Mutations in a minibinder against a Pseudomonas DUF3077 protein

The target was a DUF3077 domain-containing protein from an unclassified Pseudomonas.

Target sequence: MKQLPPEIASKNVTHGELFELFSPLEDAIVKLTSAALDLAVVHRNHSDDEQIQALGESAFEELKGVIELLKTYGDTKGRILLNAGAQKNE

Starting binder sequence: MSEEEKEEAKKWIEDLKEILIEFAEKVGDPEITEAVEEVVEEADEVEEEIEEDEDDDDEEILYKLLLLILKVNRIDRKYMVVVARRQ

This is the structural model for those sequences.
Amino acid sequence: MKQLPPEIASKNVTHGELFELFSPLEDAIVKLTSAALDLAVVHRNHSDDEQIQALGESAFEELKGVIELLKTYGDTKGRILLNAGAQKNE
Amino acid sequence: MSEEEKEEAKKWIEDLKEILIEFAEKVGDPEITEAVEEVVEEADEVEEEIEEDEDDDDEEILYKLLLLILKVNRIDRKYMVVVARRQ
């Protein structure tokens, strides 16, 4: 694949288009993180096998990291929303 | 949660509340203001639970943080609906 058609390659993306694009992805990621956290908690807290418990603990720590990334994403999105609101009320 | 983790989470919640309150004030729409107020109330409840947490077990707080993140992410949907109705 070499080139996009000129009318597509030169098109700008609006803030509304970006929010519509990312909104379902955000929901999917949060739901996936919640489900993964459920599984990590079960293995961490409710298995008699020490190796399975260790995998659950490792997954739990990784999911803490995912939540930190989601917090950063939310902060960035909040600033974008703030700018959009300011432009409306100028 | 460690004391460091508690302080980081509380700071994030406070920063988030400030951003959302400022956004609601600048938009000036009653539906947005109501949505932001609801999220701020939930953020306050999560912050209180973090402060009162005496256990090392942070599972419940993580679930509540994740739910809060979801609700914050959905404020843009409310804003887009409001804008569309007024345009």

All structures and mutational effects described here were computed, not measured in the laboratory.

1. The first candidate, W12E, was a poorer predicted binder than the starting sequence, which remained the working design. W12, on binder helix 1, had lain against target K71 and hydrogen-bonded to its backbone and to target D75. The mutant could not be placed reliably on the target. Glutamate probably lacked the ring's packing surface and sat badly near an aspartate.

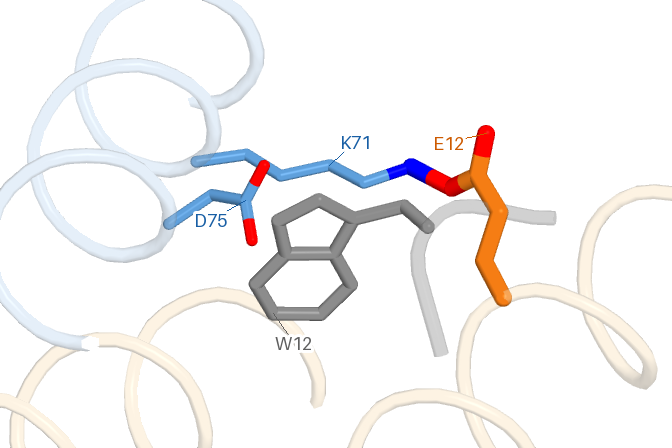
W12E beside target K71 and D75, with the old side chain in gray, the new one in orange and target residues in blue. Only one of the repeated predictions is pictured each time, with dashes for its possible hydrogen bonds; the text counts only contacts that most of the models share.

2. With R77L, the modelled interface deteriorated. R77, on binder helix 3, had hydrogen-bonded to target S23 and formed a salt bridge with target D27. Leucine can do neither, which may explain why no dependable binding mode emerged. The arginine stayed.

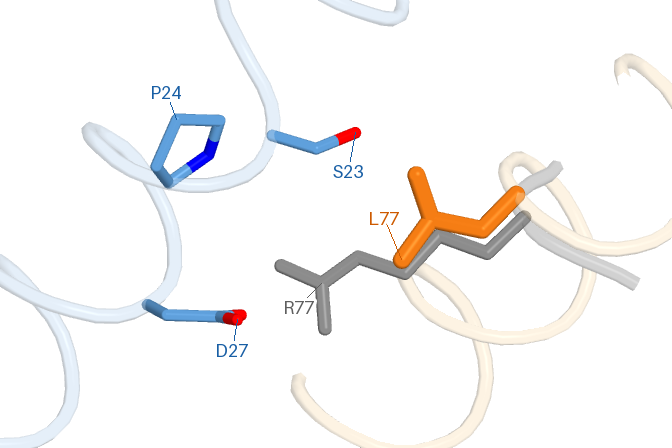
R77L with target S23, P24 and D27.

3. Y63K outperformed the working design in silico and was carried forward. The tyrosine had packed against target L37 and D38 and hydrogen-bonded to the latter, whereas the lysine formed a salt bridge with D38. Binder L62 now reached target L37, and binder L66 reached target I67. The charge pair and added packing apparently outweighed the costs: binder E59 lost its links to target R44 and N45 and came near the like charge of D38, while binder K26 left target A86.

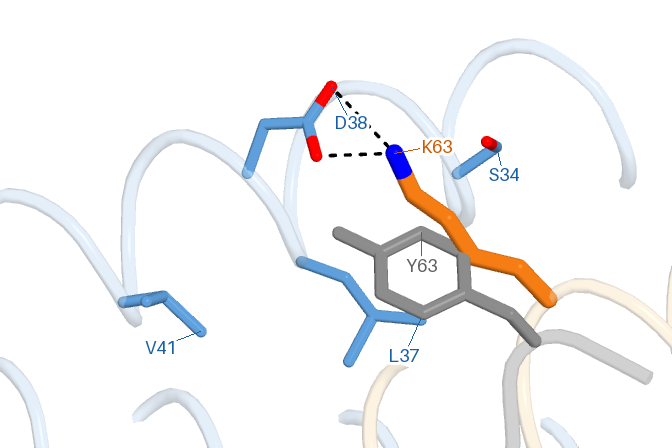
Y63K among target S34, L37, D38 and V41.

4. The predicted effect of L62S was strongly negative, and the mutation was dropped. L62 had rested in a patch formed by target L37, F60, K64 and I67. The serine variant had no convincing placement, presumably because a small polar side chain left this largely hydrophobic surface uncovered.

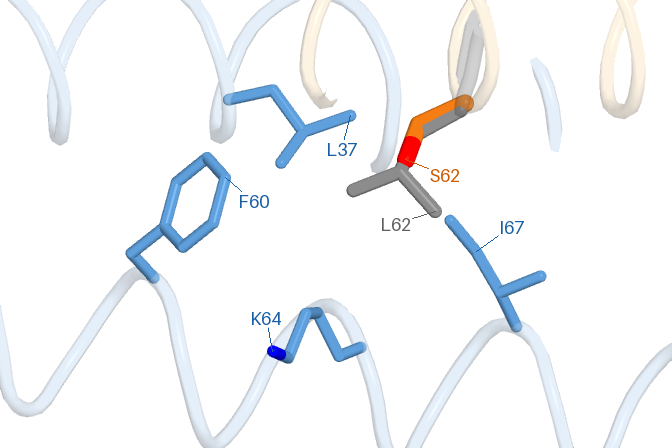
L62S, superimposed on the earlier design's pose, with target L37, F60, K64 and I67.

5. L62Y/D76I was a far poorer predicted binder and was discarded. Besides replacing the leucine in the hydrophobic patch, it removed binder D76, which had packed against target K77 and L81 and formed a salt bridge with K77, despite lying near acidic target E26. The resulting complex was too uncertain to interpret. A poorly accommodated tyrosine, the lost salt bridge or both could have been responsible.

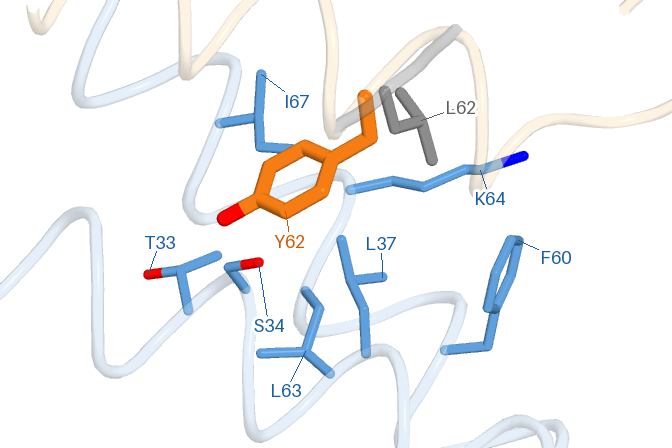
L62Y, overlaid on the earlier design's pose, with target residues including L37, F60, K64 and I67.

6. D57G/L66V underperformed in silico, leaving the working design unchanged. Binder D57, in a loop, had only grazed target R44, and glycine made no lasting contact. L66 had spanned target V30, T33, S34 and I67, of which valine retained only V30 and I67. New contacts elsewhere, including binder D76 against target F19, did not compensate. The shorter reach at position 66 seemed the likelier cause, although the mutations were not tested separately.

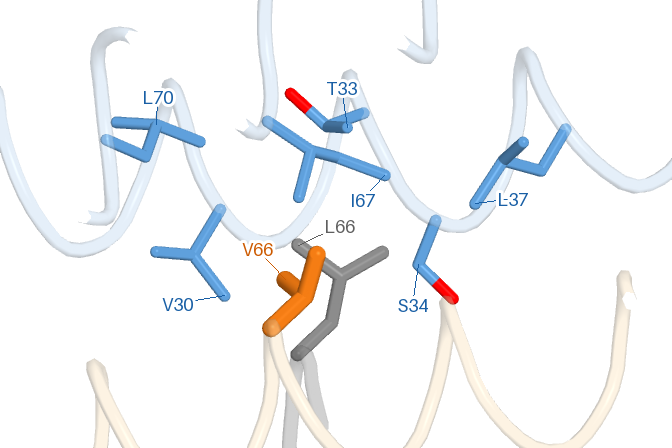
L66V with target V30, T33, S34, L37, I67 and L70.

7. The modelled interface deteriorated sharply with F23S/L66W, and neither mutation was kept. Binder F23 had leaned on target L82, while L66 had fitted against the surface around target V30 and I67. No trustworthy arrangement was found for the variant. Serine may have given up useful packing and tryptophan may have been too bulky, but their contributions could not be separated.

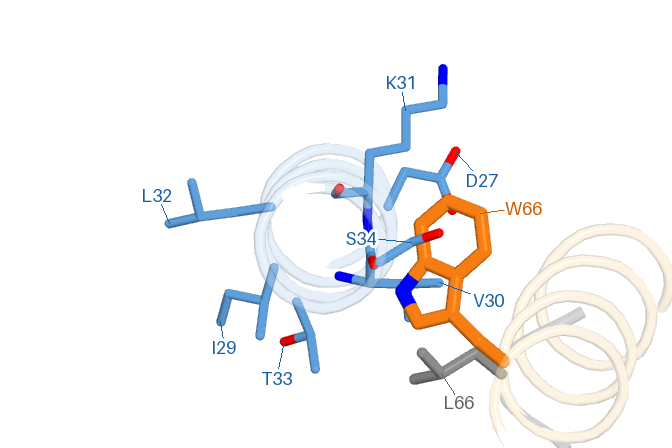
L66W, superimposed on the earlier design's pose, with target residues including V30, T33 and S34.

8. D57K made essentially no difference to predicted binding and was not adopted. The aspartate had made only glancing contact with target R44, and the lysine found no steady partner. Tolerance of a full charge reversal suggested that this loop position contributed little to the interface.

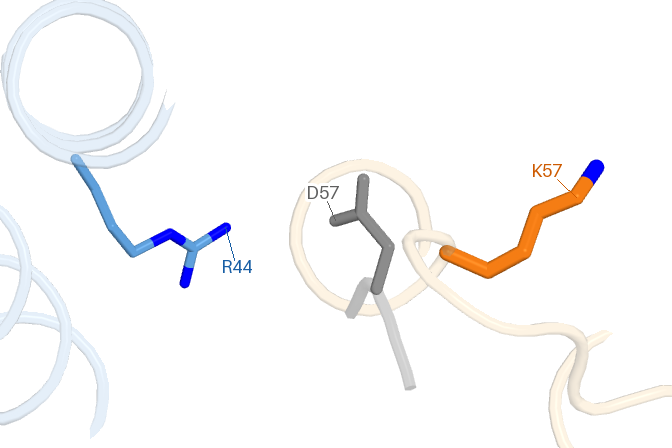
D57K and target R44.

9. For K63N/R77E, the predicted effect was negative, so both basic residues stayed. Binder K63 had paired with target D38, and binder R77 with target D27, alongside a hydrogen bond to target S23. The mutant's position on the target was uncertain. Removing one positive charge and reversing the other probably spoiled the match to these aspartates, though neither mutation could be blamed alone.

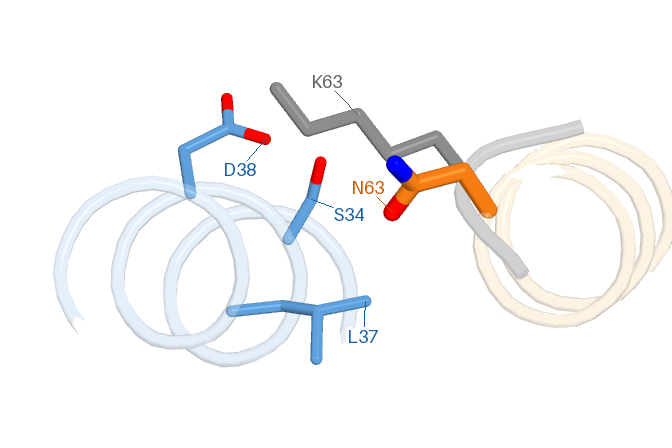
K63N beside target S34, L37 and D38.

10. A9E performed about as well as the working design in silico and was set aside. Alanine had scarcely reached target K71. Glutamate formed a salt bridge with that lysine but also approached target E68, and binder N73 lost its hydrogen bond to target K77. The gain and the penalties plausibly cancelled.

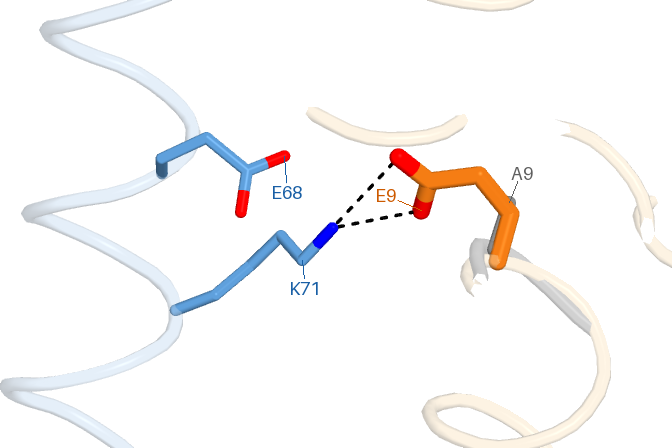
A9E with target E68 and K71.

11. The predicted effect of I19P/L62F was neutral, and the working design stood. Binder I19 had by then only brushed target L82, and proline was similarly marginal against target D75. Phenylalanine kept the packing on target F60, K64 and I67 but lost L37. On binder helix 1, W12 gained contacts with target I67 and E68, and L16 with target K71. An aromatic ring thus seemed tolerable at position 62, although proline tends to distort helices and opposing effects could have been hidden.

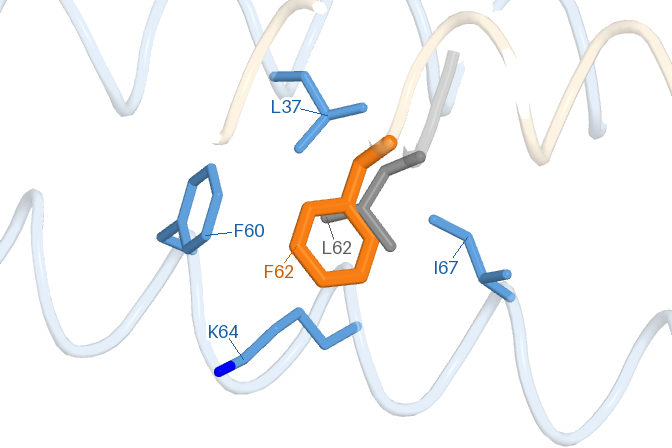
L62F among target L37, F60, K64 and I67.

12. N73F gave a better predicted binder, which became the working design. The asparagine had hydrogen-bonded to target E26, D27 and K77 and packed against E26. Phenylalanine gave up those bonds, stayed against E26 and reached target Y73. Binder L70 also gained packing on target V30, and binder R77 added packing on target S23 and a salt bridge to target E26. Hydrogen bonds must compete with water, so the ring's packing and these neighbouring gains may have been worth more.

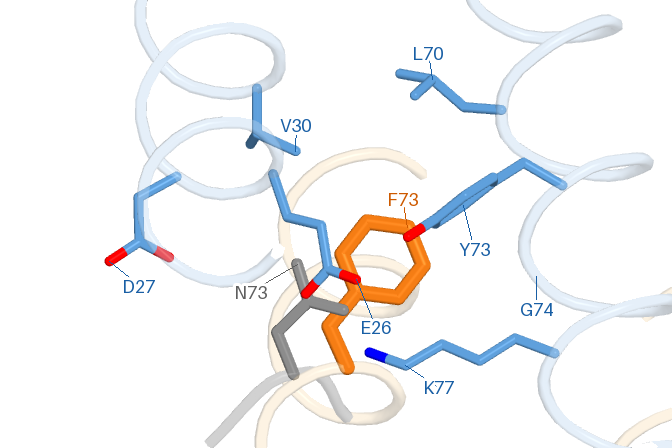
N73F with target residues including E26, D27, V30, Y73 and K77.

13. L66S underperformed badly in silico and was rejected. It removed the leucine that had covered target V30, T33, S34 and I67, and the binder no longer settled into a reliable orientation. As a single mutation, it pointed directly to position 66, most likely to a need for hydrophobic bulk there.

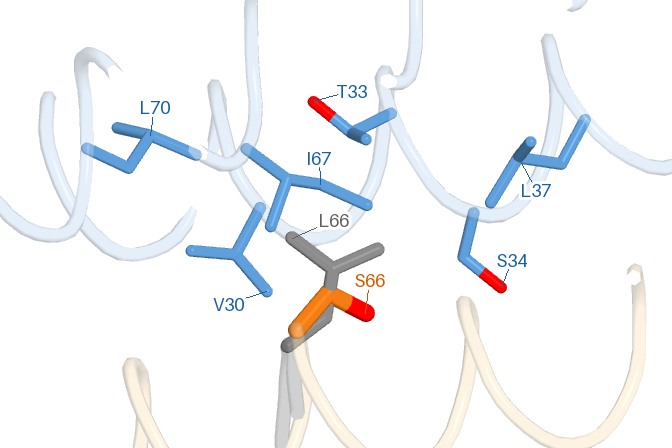
L66S among target V30, T33, S34, L37, I67 and L70.

14. With F23M/D58E, the modelled interface improved, and both mutations were retained. Where F23 had packed only against target L82, the flexible methionine also reached target G78 and L81. Glutamate at 58 preserved the contact with target F60 and the salt bridge to target K64, and additionally lay along that lysine. Binder F73 picked up target V30. Either mutation could have helped by extending the packing without sacrificing an existing partner.

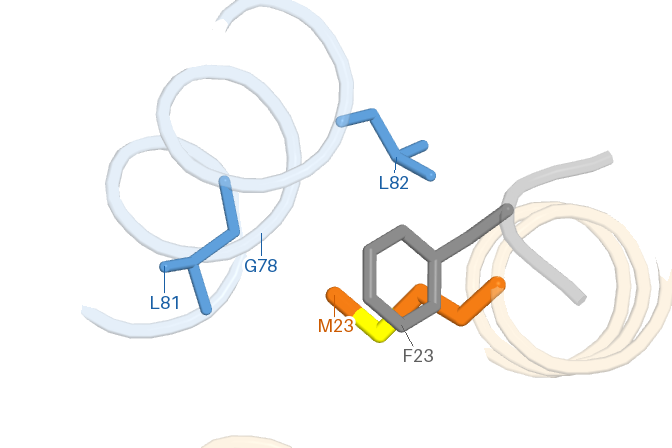
F23M beside target G78, L81 and L82.

15. L62V was expected to hurt binding, so leucine remained. Valine still touched target L37, F60 and K64 but fell short of I67. Elsewhere, binder W12 reached target I67, and binder D15 and E59 formed salt bridges with target K71 and R44, respectively, while binder L70 lost target D27. That these gains did not rescue the candidate suggested that position 62 needed a hydrophobic side chain long enough to reach I67, as leucine and phenylalanine had.

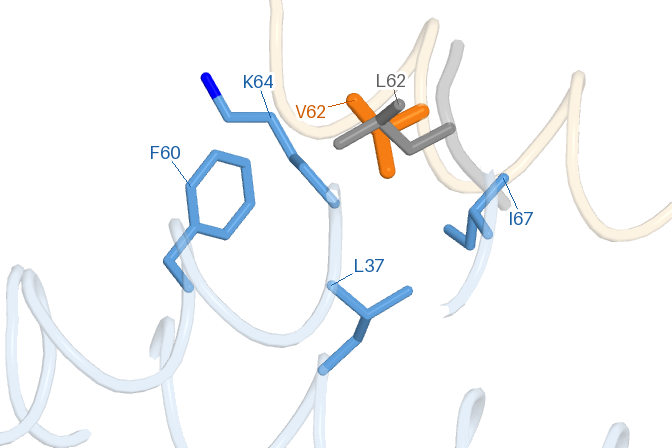
L62V with target L37, F60, K64 and I67.

16. E59L left predicted binding about the same and was not carried forward. The glutamate had packed on target V41, close to the like charge of target D38. Leucine removed that repulsion, kept V41 and added target L37. Binder V83 also met target G85, while binder E58 lost its packing on target K64. The contacts did not explain why this apparently favorable exchange brought no benefit.

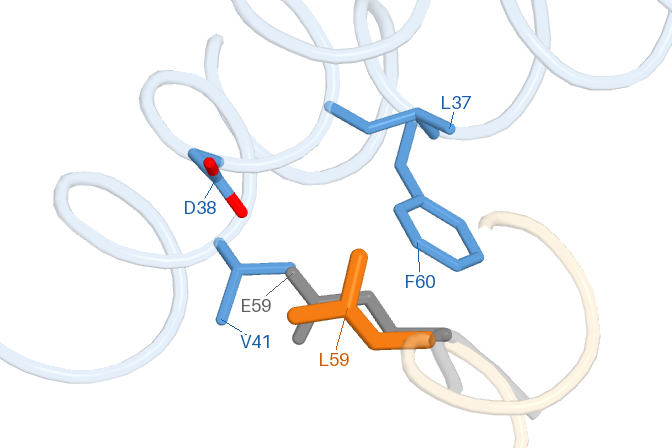
E59L among target L37, D38, V41 and F60.

17. L66A produced a much poorer predicted binder and was discarded. In place of leucine's packing across target V30, T33, S34 and I67, alanine made only a faint contact with V30. Because alanine is nonpolar and well suited to helices, lost side-chain volume was the most plausible cause, consistent with the milder setback in the candidate carrying valine.

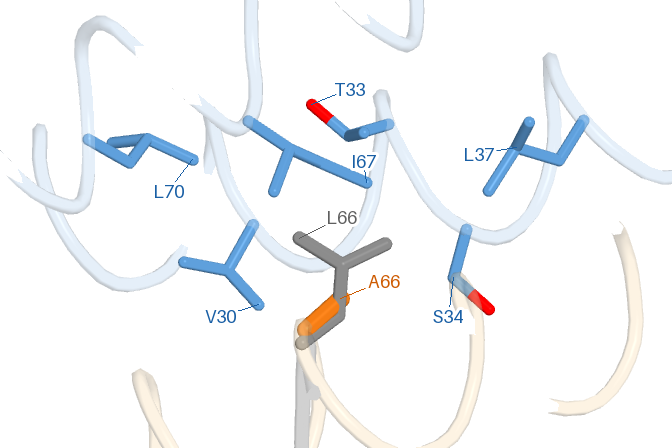
L66A with target V30, T33, S34, L37, I67 and L70.

18. The predicted effect of A9H was positive, and it entered the working design. Histidine hydrogen-bonded to target K71, which alanine had hardly touched. Glutamate had also engaged this lysine, but a largely neutral histidine could presumably do so without being repelled by neighbouring target E68.

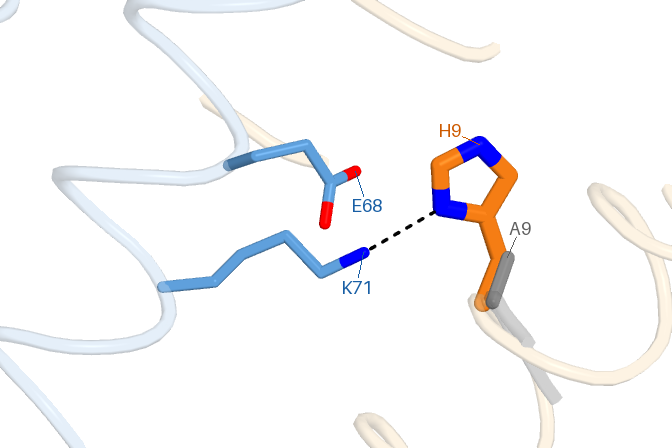
A9H beside target E68 and K71.

The best design overall, A9H/F23M/D58E/Y63K/N73F, was a far better predicted binder than the starting sequence, and its interface was modelled with confidence.

Final binder sequence: MSEEEKEEHKKWIEDLKEILIEMAEKVGDPEITEAVEEVVEEADEVEEEIEEDEDDDEEEILKKLLLLILKVFRIDRKYMVVVARRQ

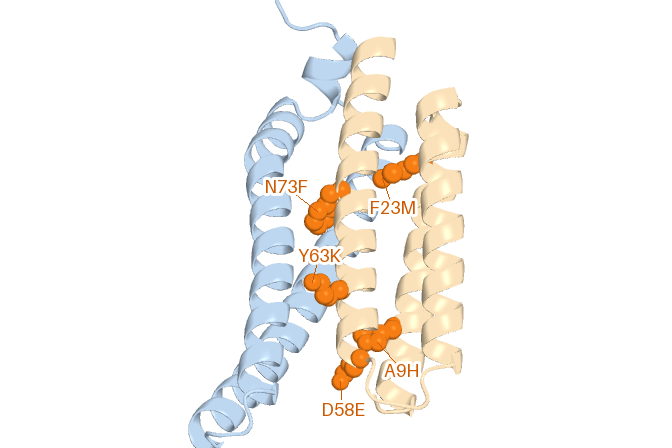
The whole final complex, with the target in pale blue, the binder in pale orange and side chains that differ from the start as orange spheres.

The predictions favored a hydrophobic core on binder helix 3, with L62 against target L37, F60, K64 and I67, and L66 against target V30, T33, S34 and I67. Further along, an aromatic ring at binder position 73 did better than asparagine beside target E26 and Y73. Around this core they favored complementary charges: binder K63 facing target D38, and binder R77 facing target E26 and D27. On helix 1, they favored tryptophan at 12 against target K71 and D75, and histidine at 9 as a hydrogen-bond partner for K71. Methionine at 23, near target L81 and L82, and glutamate at 58, paired with target K64, were supported only as a pair.

Binder positions 57 and 59 appeared more forgiving. The changes to avoid, according to the predictions, were exchanging W12 for an acid, removing the positive charge at 77 and, above all, shrinking either core leucine. Tyrosine at 62 and tryptophan at 66 also looked risky, though each was seen only alongside another mutation.